A binder at this site on small ribosomal subunit protein bS16 had to cover exposed nonpolar side chains while accommodating the acidic and basic groups scattered among them, on a surface built from strands, loops and a helix. Here an antibody Fv was edited stepwise against the protein from the Terrabacteria group. All structures and changes in binding were computed, and none was checked by experiment.

Target sequence: MAVKLRLKRIGGRQKPFYRIVAADSRSPRDGKFIEMIGTYNPVKGKDEINIDEEKALKWLNNGAEVTDTVRNIFSRKGIMEKYANSKTKASKKEVKKD

Starting Fv: VH: EVQLVQSGAEVKKPGESLRISCKGSGYNFTDYKYSWVRQMPGKGLEWMGRIIPKYSITNYSPSFQGHVTLSADKSISTAYLQWSSLKASDTAIYYCARDGLSGYEYLDSWGQGTLVTVSS VL: DIQMTQSPSSLSASVGDRVTITCRASQSIISDFNWYQQKPGKAPKLLIYANDKLQSGVPSRFSGRLSGTDFTLTISSLQPEDFATYYCQQNFFSPYTFGQGTKVEIK

The two are predicted to dock like this:
């Protein structure tokens, strides 16, 4: 799968605002994207982050690549932990008392 | 010409299973996403869920999660809506609609609708 | 879930009237509001997408506008073929909710 989760800028120079999008890796940066996953409004001192968590987890479970910036945002919202915990619980559940 | 052709009307009893279909033609099926929309008699439109066939990704409205299943067969350009156990309250018209991969999510082509009647 | 409240629920108007339908979202949405027209016994038809963009083949008397949480559909001069039910939809966060509809009837 050649899908990347990345930021797409939609705000002006003095008021940057971003969509978090799933896009084909071969698509131009400002081109088409598959769907919107959330928004990121960088506000000095208190960033505003809105994420459709179901969409985010489904793309991660489907093997989408995540840019460093989006990974950071997902980590701040607990999404990367939830994703990692689902993988860890599956591998650990039979360790105890075999 | 872009067309979405749905399977014919169904008359069912509560508890029965059903799968209805939506066949796309006149375009590349896997370039698009497909939503299902319910319209109960005399009521408005309700978004049920969406499938992205290229990536096998589904999203459901909480109202329909666990009650219906969305699927697709890319080899025959067809999306499906399925119930494992119908209820009388499932009596409605069901539309499939095409949603592009363009970053603005809008339903630009609609099937003709499938009437499902569920009664004892 | 984002609730979409349309007003009015119905209206009566004459050919040539200017008609405005308002849809209010329960939360601020940046983009991705759509308007659909539905005639009895027919599938809905897309009119406006992305708040204010006119779908190909839709007459220019239809227009959309977003202001805050208010989305409006305006028909500048109502025609006989415009008597229908109109639905807004937000397509920003799942579930992609529709408004309850506005029936436009001939006076």
């Amino acid at each position: 799968m050649a899908v990347k989760l990345r930021l797409k800028r939609i705000g002006g120079r003095q008021k940057p605002f971003y969509r978090i999008v799933a896009a084909d890796s071969r698509s131009p940066r400002d081109g088409k994207f598959i769907e919107m996953i959330g928004t990121y409004n960088p506000v000095k001192g208190k960033d505003e982050i809105n994420i459709d968590e179901e969409k985010a987890l489904k793309w991660l479970n489907n093997g989408a690549e995540v840019t460093d910036t989006v990974r950071n945002i997902f980590s701040r919202k607990g999404i990367m932990e939830k994703y990692a915990n689902s993988k860890t619980k599956a591998s650990k559940k039979e360790v105890k008392k075999d | 010409e872009v067309q979405l052709v749905q399977s014919g009307a169904e008359v069912k009893k509560p508890g029965e299973s059903l799968r209805i279909s939506c066949k796309g033609s006149g375009y590349n099926f896997t370039d698009y996403k497909y939503s299902w929309v319910r319209q109960m008699p005399g009521k408005g439109l309700e978004w049920m869920g969406r499938i992205i066939p290229k990536y096998s990704i589904t999203n459901y409205s909480p109202s329909f999660q666990g009650h219906v299943t969305l699927s697709a067969d890319k080899s025959i350009s067809t999306a499906y809506l399925q119930w494992s156990s119908l209820k009388a309250s499932d009596t409605a018209i069901y539309y499939c609609a095409r949603d592009g991969l363009s970053g603005y999510e809008y339903l630009d082509s609609w099937g003709q609708g499938t009437l499902v009647t569920v009664s004892s | 879930d984002i609730q979409m409240t349309q007003s009015p629920s119905s209206l009566s108007a004459s050919v040539g009237d200017r008609v405005t339908i308002t849809c209010r979202a329960s939360q601020s949405i940046i983009s991705d509001f759509n308007w659909y027209q539905q005639k009895p016994g027919k599938a809905p038809k897309l009119l406006i997408y992305a708040n204010d963009k006119l779908q190909s083949g839709v007459p220019s008397r239809f227009s959309g506008r977003l202001s805050g949480t208010d989305f409006t559909l305006t028909i500048s001069s109502l025609q006989p073929e415009d008597f229908a039910t109109y639905y807004c939809q937000q397509n920003f966060f799942s579930p992609y909710t529709f408004g309850q509809g506005t029936k436009v009837e001939i006076k």

Numbering runs sequentially along each chain. Antibody residues are labelled VH or VL, and all others belong to the target.

The first mutant combined VH Lys33→Asp with VL Phe92→Ile. The lysine had hydrogen-bonded to the Ile34 backbone, and the phenylalanine had rested against Met36 and Thr39. The pair was predicted to bind far worse than the starting design and was dropped. It could not be placed reliably on the target. Losing the lysine's hydrogen-bond donor may have mattered, but neither edit was tested alone.

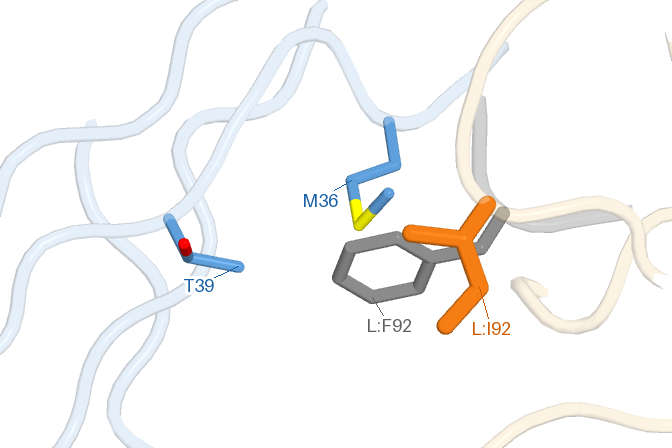
VL Phe92→Ile is overlaid on the earlier pose, with the old side chain gray, the new one orange, and target Met36 and Thr39 blue. The close-ups each come from a single predicted structure, whose polar contacts are dashed; only those that persist from model to model count as bonds in the text.

VH Ser102→Gly was paired with VL Phe92→Met, replacing a serine that grazed Phe33 and the ring lying on Met36 and Thr39. Predicted to bind better, this mutant became the current lead. The glycine lightly touched Lys32 and Phe33, and the methionine kept only the Met36 contact. Added flexibility at either position may have eased the fit.

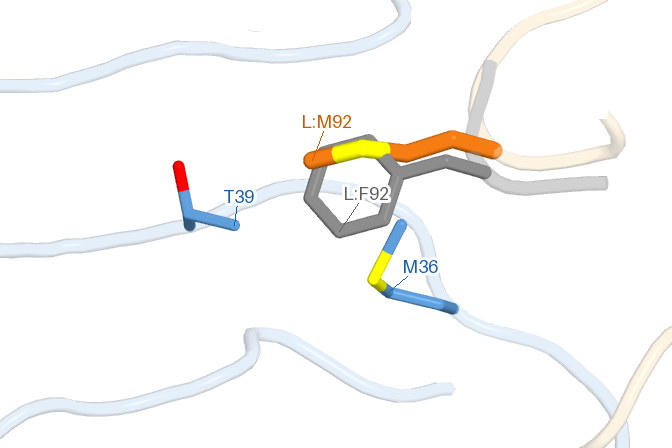
VL Phe92→Met is shown with target Met36 and Thr39.

VH Ile57→Leu and VL Ile29→Leu altered side chains that lay against Trp59 and Asn62, and against Asn50, respectively. Predicted binding was about the same, and neither edit was kept. VH Leu57 retained both partners while VL Leu29 only brushed Asn50, suggesting some tolerance for different branching.

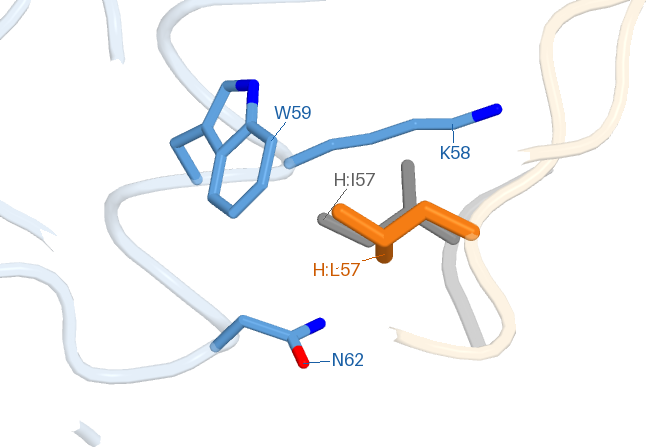
VH Ile57→Leu is shown with target Lys58, Trp59 and Asn62.

VH Ile52→Thr and VL Asp32→Glu changed a nonpolar contact with Ile34 and a salt bridge to Arg19. The mutant was predicted to bind far worse and was discarded. No dependable binding geometry emerged. Threonine offers less nonpolar surface and glutamate holds its charge farther out, so either could have been responsible.

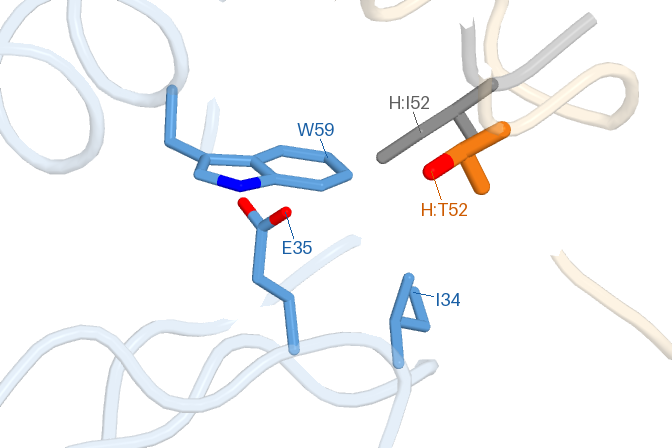
VH Ile52→Thr is shown with target Ile34, Glu35 and Trp59.

VL Phe93→Leu removed a ring that sat on Gly38 and Asn50. Binding was predicted to be worse, so phenylalanine stayed. The leucine scarcely reached Asp52, and VL Ser94 lost a hydrogen bond to that residue, although VL Met92 gained contact with Thr39. Leucine probably could not cover the strand surface as the flat ring had.

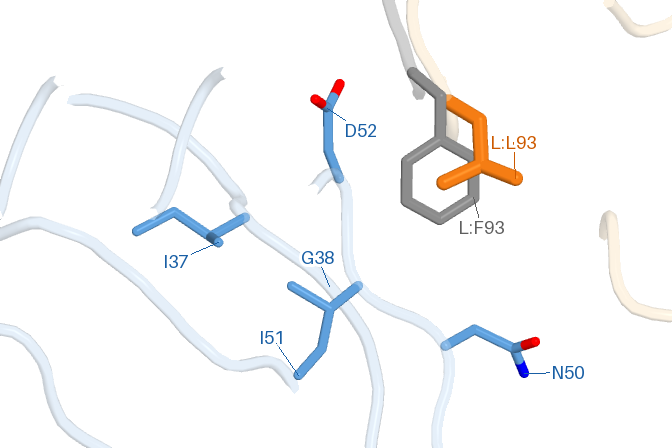
VL Phe93→Leu is shown with target Gly38, Asn50 and Asp52.

VH Gly103→Glu added a side chain where the main chain had hydrogen-bonded to the Phe33 backbone. This mutant was predicted to bind better and replaced the current lead. The backbone of VH Glu103 now bonded to Arg19, while VH Glu105 settled against Glu35 and bonded to the Met36 backbone. The benefit may therefore have come from a rearranged CDR-H3 loop more than from the added charge.

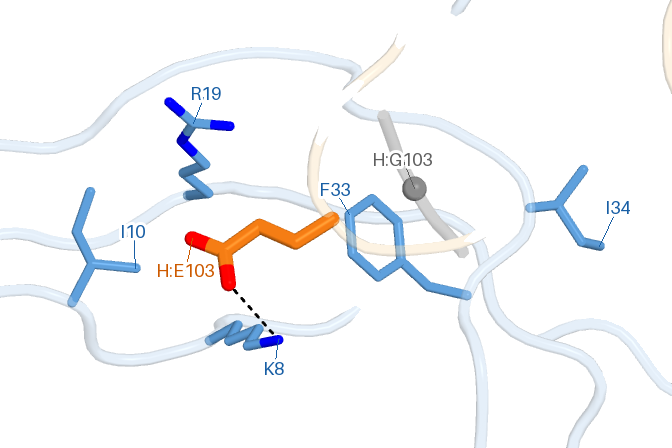
VH Gly103→Glu is shown with target Lys8, Arg19 and Phe33.

VL Ile29→Thr made the side chain touching Asn50 more polar. It left predicted binding essentially unchanged and was not adopted. Threonine still met Asn50, so this contact apparently did not require a large hydrophobic group.

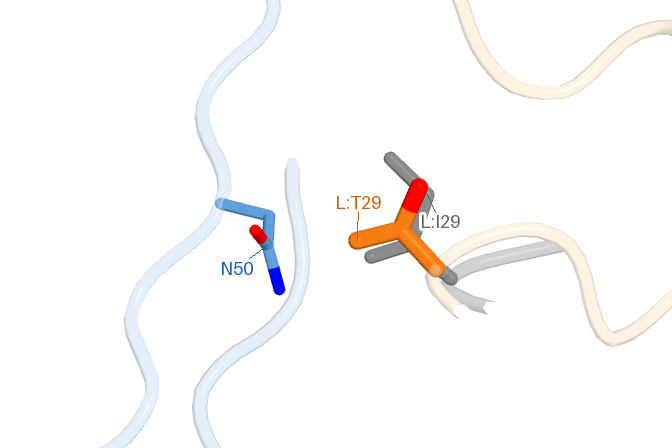
VL Ile29→Thr is shown with target Asn50.

VL Phe93→Thr replaced a ring that by then spanned Met36, Gly38, Asn50, Ile51 and Asp52. The mutant was predicted to bind far worse and was rejected. Threonine only skimmed Asp52. VL Ile29 left Asn50, and hydrogen bonds from VL Met92 to Lys55 and VL Ser94 to Asp52 disappeared, while new contacts formed elsewhere with Phe17 and Arg19. Together with the leucine result, this suggested that the ring both covered the strands and positioned its neighbours.

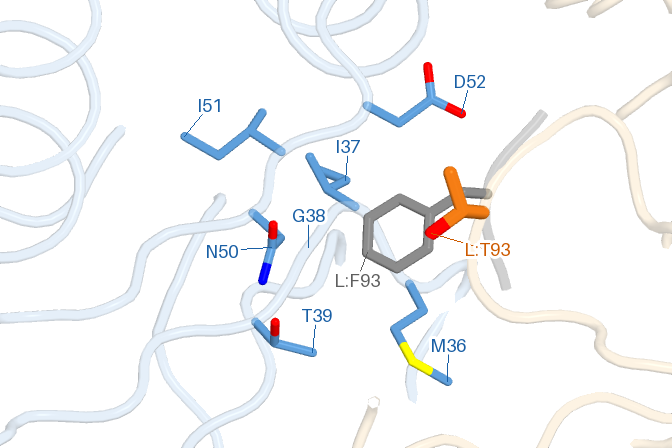
VL Phe93→Thr is shown with target Met36, Gly38, Asn50, Ile51 and Asp52.

VH Tyr104→Asn exchanged a residue in marginal contact with Arg19 and Phe33. Predicted binding held level, and the current lead stood. Asparagine hydrogen-bonded to Arg19 and VH Glu103 reached Lys8, but VH Glu105 lost its packing with Glu35 and its bond to Met36. These changes may have cancelled out.

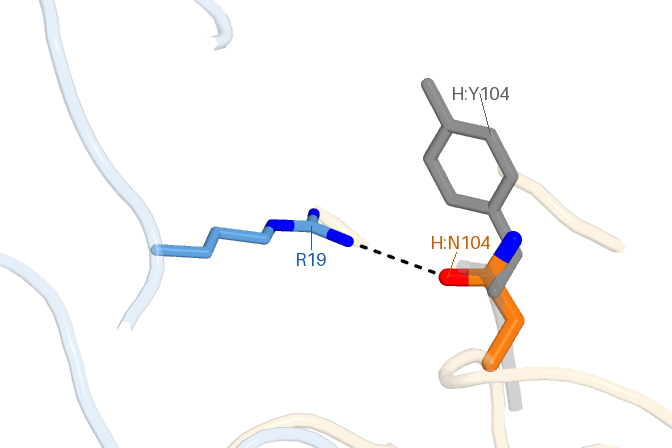
VH Tyr104→Asn is shown with target Arg19.

VH Leu101→Tyr enlarged a side chain that leaned on Lys32. The edit was carried forward, as the mutant was predicted to bind better. Tyrosine lay against Ile34 instead, and VH Gly102 formed a main-chain hydrogen bond with the Phe33 backbone. The ring likely found a better nonpolar partner and helped align the loop.

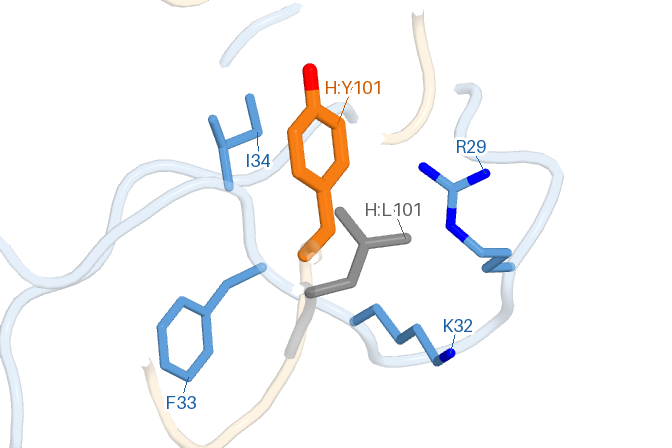
VH Leu101→Tyr is shown with target Lys32, Phe33 and Ile34.

VH Glu105→Tyr replaced an acid that touched the similarly charged Glu35 and bonded to the Met36 backbone. The mutant was predicted to bind about as well as the current lead and was set aside. Tyrosine contacted Ile34 and Glu35, and VH Ile52 reached Trp59. Added packing and reduced repulsion may merely have offset the lost hydrogen bond.

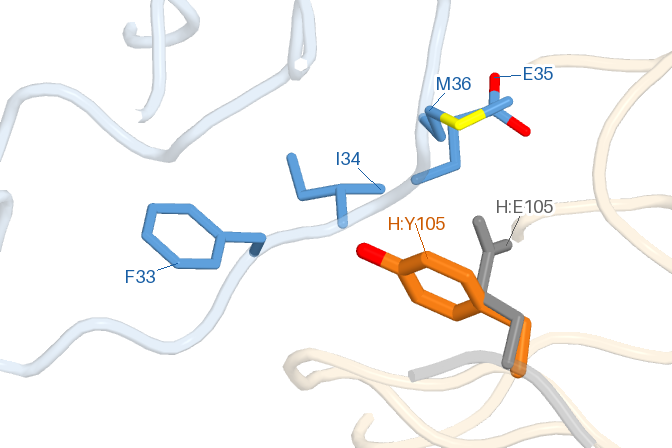
VH Glu105→Tyr is shown with target Ile34, Glu35 and Met36.

VH Glu105→Tyr was then combined with VH Thr58→Ile, at a threonine that bonded to Lys58 through both backbone and side chain. Again predicted binding hardly moved, and neither edit was retained. Tyrosine made the same contacts, isoleucine kept only the backbone bond, and VH Glu103 gained a salt bridge to Lys8. The threonine hydroxyl seemed dispensable in this setting.

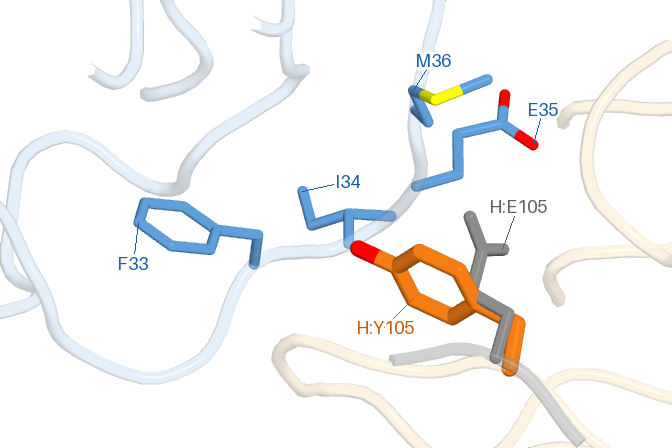
VH Glu105→Tyr in the double mutant is shown with target Ile34, Glu35 and Met36.

VH Ile52→Asn put an amide in place of the hydrocarbon touching Ile34. Predicted to bind worse, the mutant was abandoned. Asparagine bonded to the Ile34 backbone, but the Fv shifted: VH Lys33 lost its own bond there, VH Arg50 its salt bridge to Glu35, and VH Tyr55 its contact with Val3. A polar group here probably disturbed the seating of VH, consistent with the earlier threonine-containing mutant.

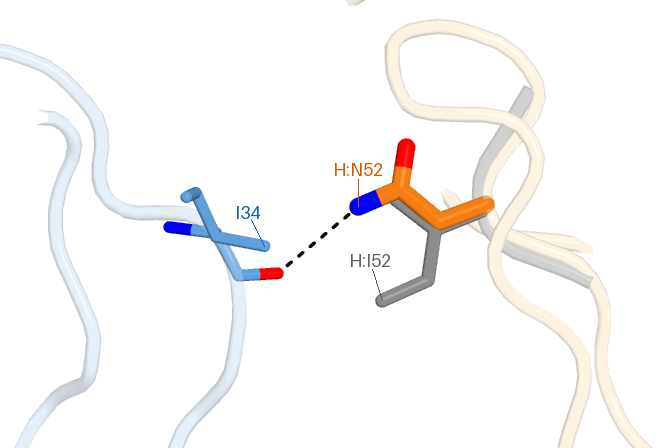
VH Ile52→Asn is shown with target Ile34, with the old binder overlaid on the new pose.

VL Tyr96→His shrank a ring that both lay against Lys55 and hydrogen-bonded to it. No appreciable change in binding was predicted, and tyrosine remained. Histidine preserved only the hydrogen bond, which may have been the more useful interaction.

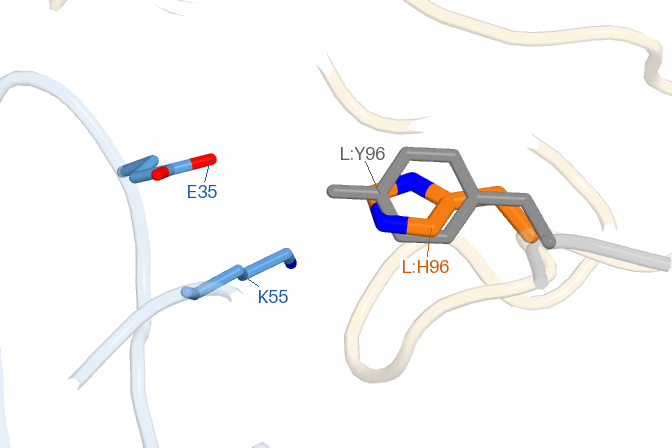
VL Tyr96→His is shown with target Glu35 and Lys55.

VH Glu103→Gln came with VL Ser94→Lys. The glutamate had only glancing contact with Lys8, Arg19 and Phe33, whereas the serine bonded to Asp52 through backbone and hydroxyl. Predicted binding was comparable, leaving the current lead in place. Glutamine bonded to Lys8 and the Gly31 backbone, and lysine formed salt bridges with Asp52 and Glu54. Desolvation costs and lost bonds, from VH Tyr55 to Asp24 and VL Met92 to Lys55, may have absorbed these gains.

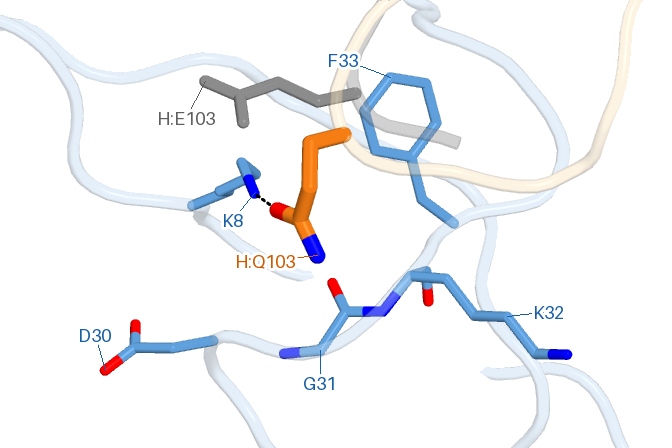
VH Glu103→Gln is shown with target Lys8, Gly31 and Phe33.

VH Tyr55→Phe removed the hydroxyl bonded to Asp24 from a ring nestled against Val3, Ile34 and Trp59. The mutant was predicted to bind similarly and was not taken up. Phenylalanine kept those nonpolar partners and added Met1, suggesting that the ring did most of the work.

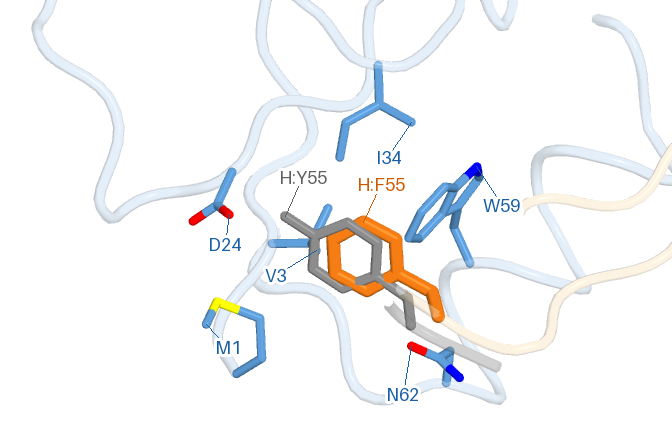
VH Tyr55→Phe is shown with target Met1, Val3, Asp24, Ile34 and Trp59.

VH Ile57→Arg introduced a charge where isoleucine had lain along the helix at Lys58, Trp59 and Asn62. Worse binding was predicted, and isoleucine was retained. Arginine still touched Trp59, paired with Glu35 and bonded to the Lys55 backbone, but gave up Lys58 and Asn62. VH Arg50 also ended up near the positive Lys55. Since leucine had been tolerated, compact nonpolar packing probably suited this helix better.

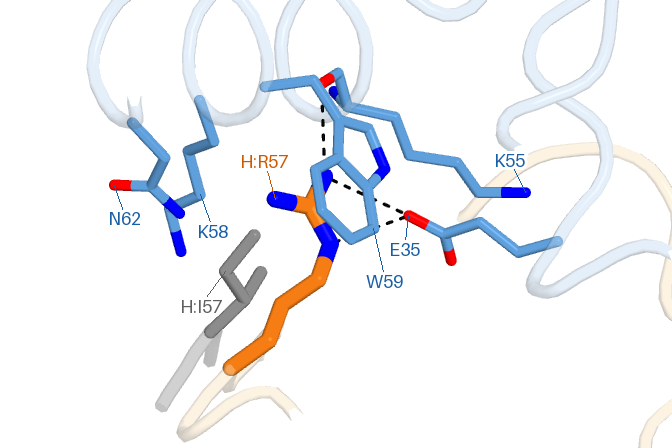
VH Ile57→Arg is shown with target Glu35, Lys55, Lys58, Trp59 and Asn62.

The best design overall carried VH Leu101→Tyr, VH Ser102→Gly, VH Gly103→Glu and VL Phe92→Met. It was predicted to bind far better than the starting Fv, with a confidently modelled interface.

Final Fv: VH: EVQLVQSGAEVKKPGESLRISCKGSGYNFTDYKYSWVRQMPGKGLEWMGRIIPKYSITNYSPSFQGHVTLSADKSISTAYLQWSSLKASDTAIYYCARDGYGEYEYLDSWGQGTLVTVSS VL: DIQMTQSPSSLSASVGDRVTITCRASQSIISDFNWYQQKPGKAPKLLIYANDKLQSGVPSRFSGRLSGTDFTLTISSLQPEDFATYYCQQNMFSPYTFGQGTKVEIK

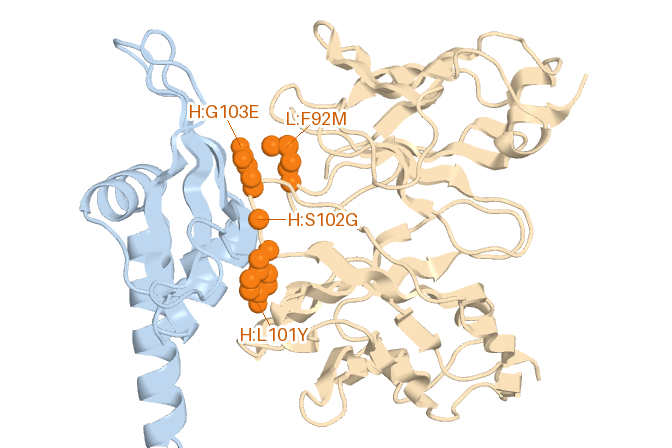
The final complex is shown with the target pale blue, the binder pale orange, and side chains that differ from the start as orange spheres.

The predictions favored nonpolar cover of two patches. The strand surface around Gly38 and Asn50 preferred a broad aromatic ring at VL 93. The patch around Ile34 and Trp59 preferred aliphatic side chains at VH 52 and VH 57, with rings at VH 55 and VH 101. Around these, the best model held the backbone from Phe33 to Met36 through VH Lys33, VH Gly102 and VH Glu105. It also paired VH Arg50 with Glu35, VH Lys54 with Asp24 and VL Asp32 with Arg19, although these salt bridges were not tested individually.

VL 29, VL 96, VH 104 and VH 105 tolerated the substitutions tried, and extra polar contacts did not reliably improve predicted binding. The predictions argued against shrinking VL Phe93 or placing polar or charged groups at VH 52 or VH 57. Less certainly, because the evidence came from double mutants, they also argued against reversing the charge of VH Lys33 or lengthening VL Asp32.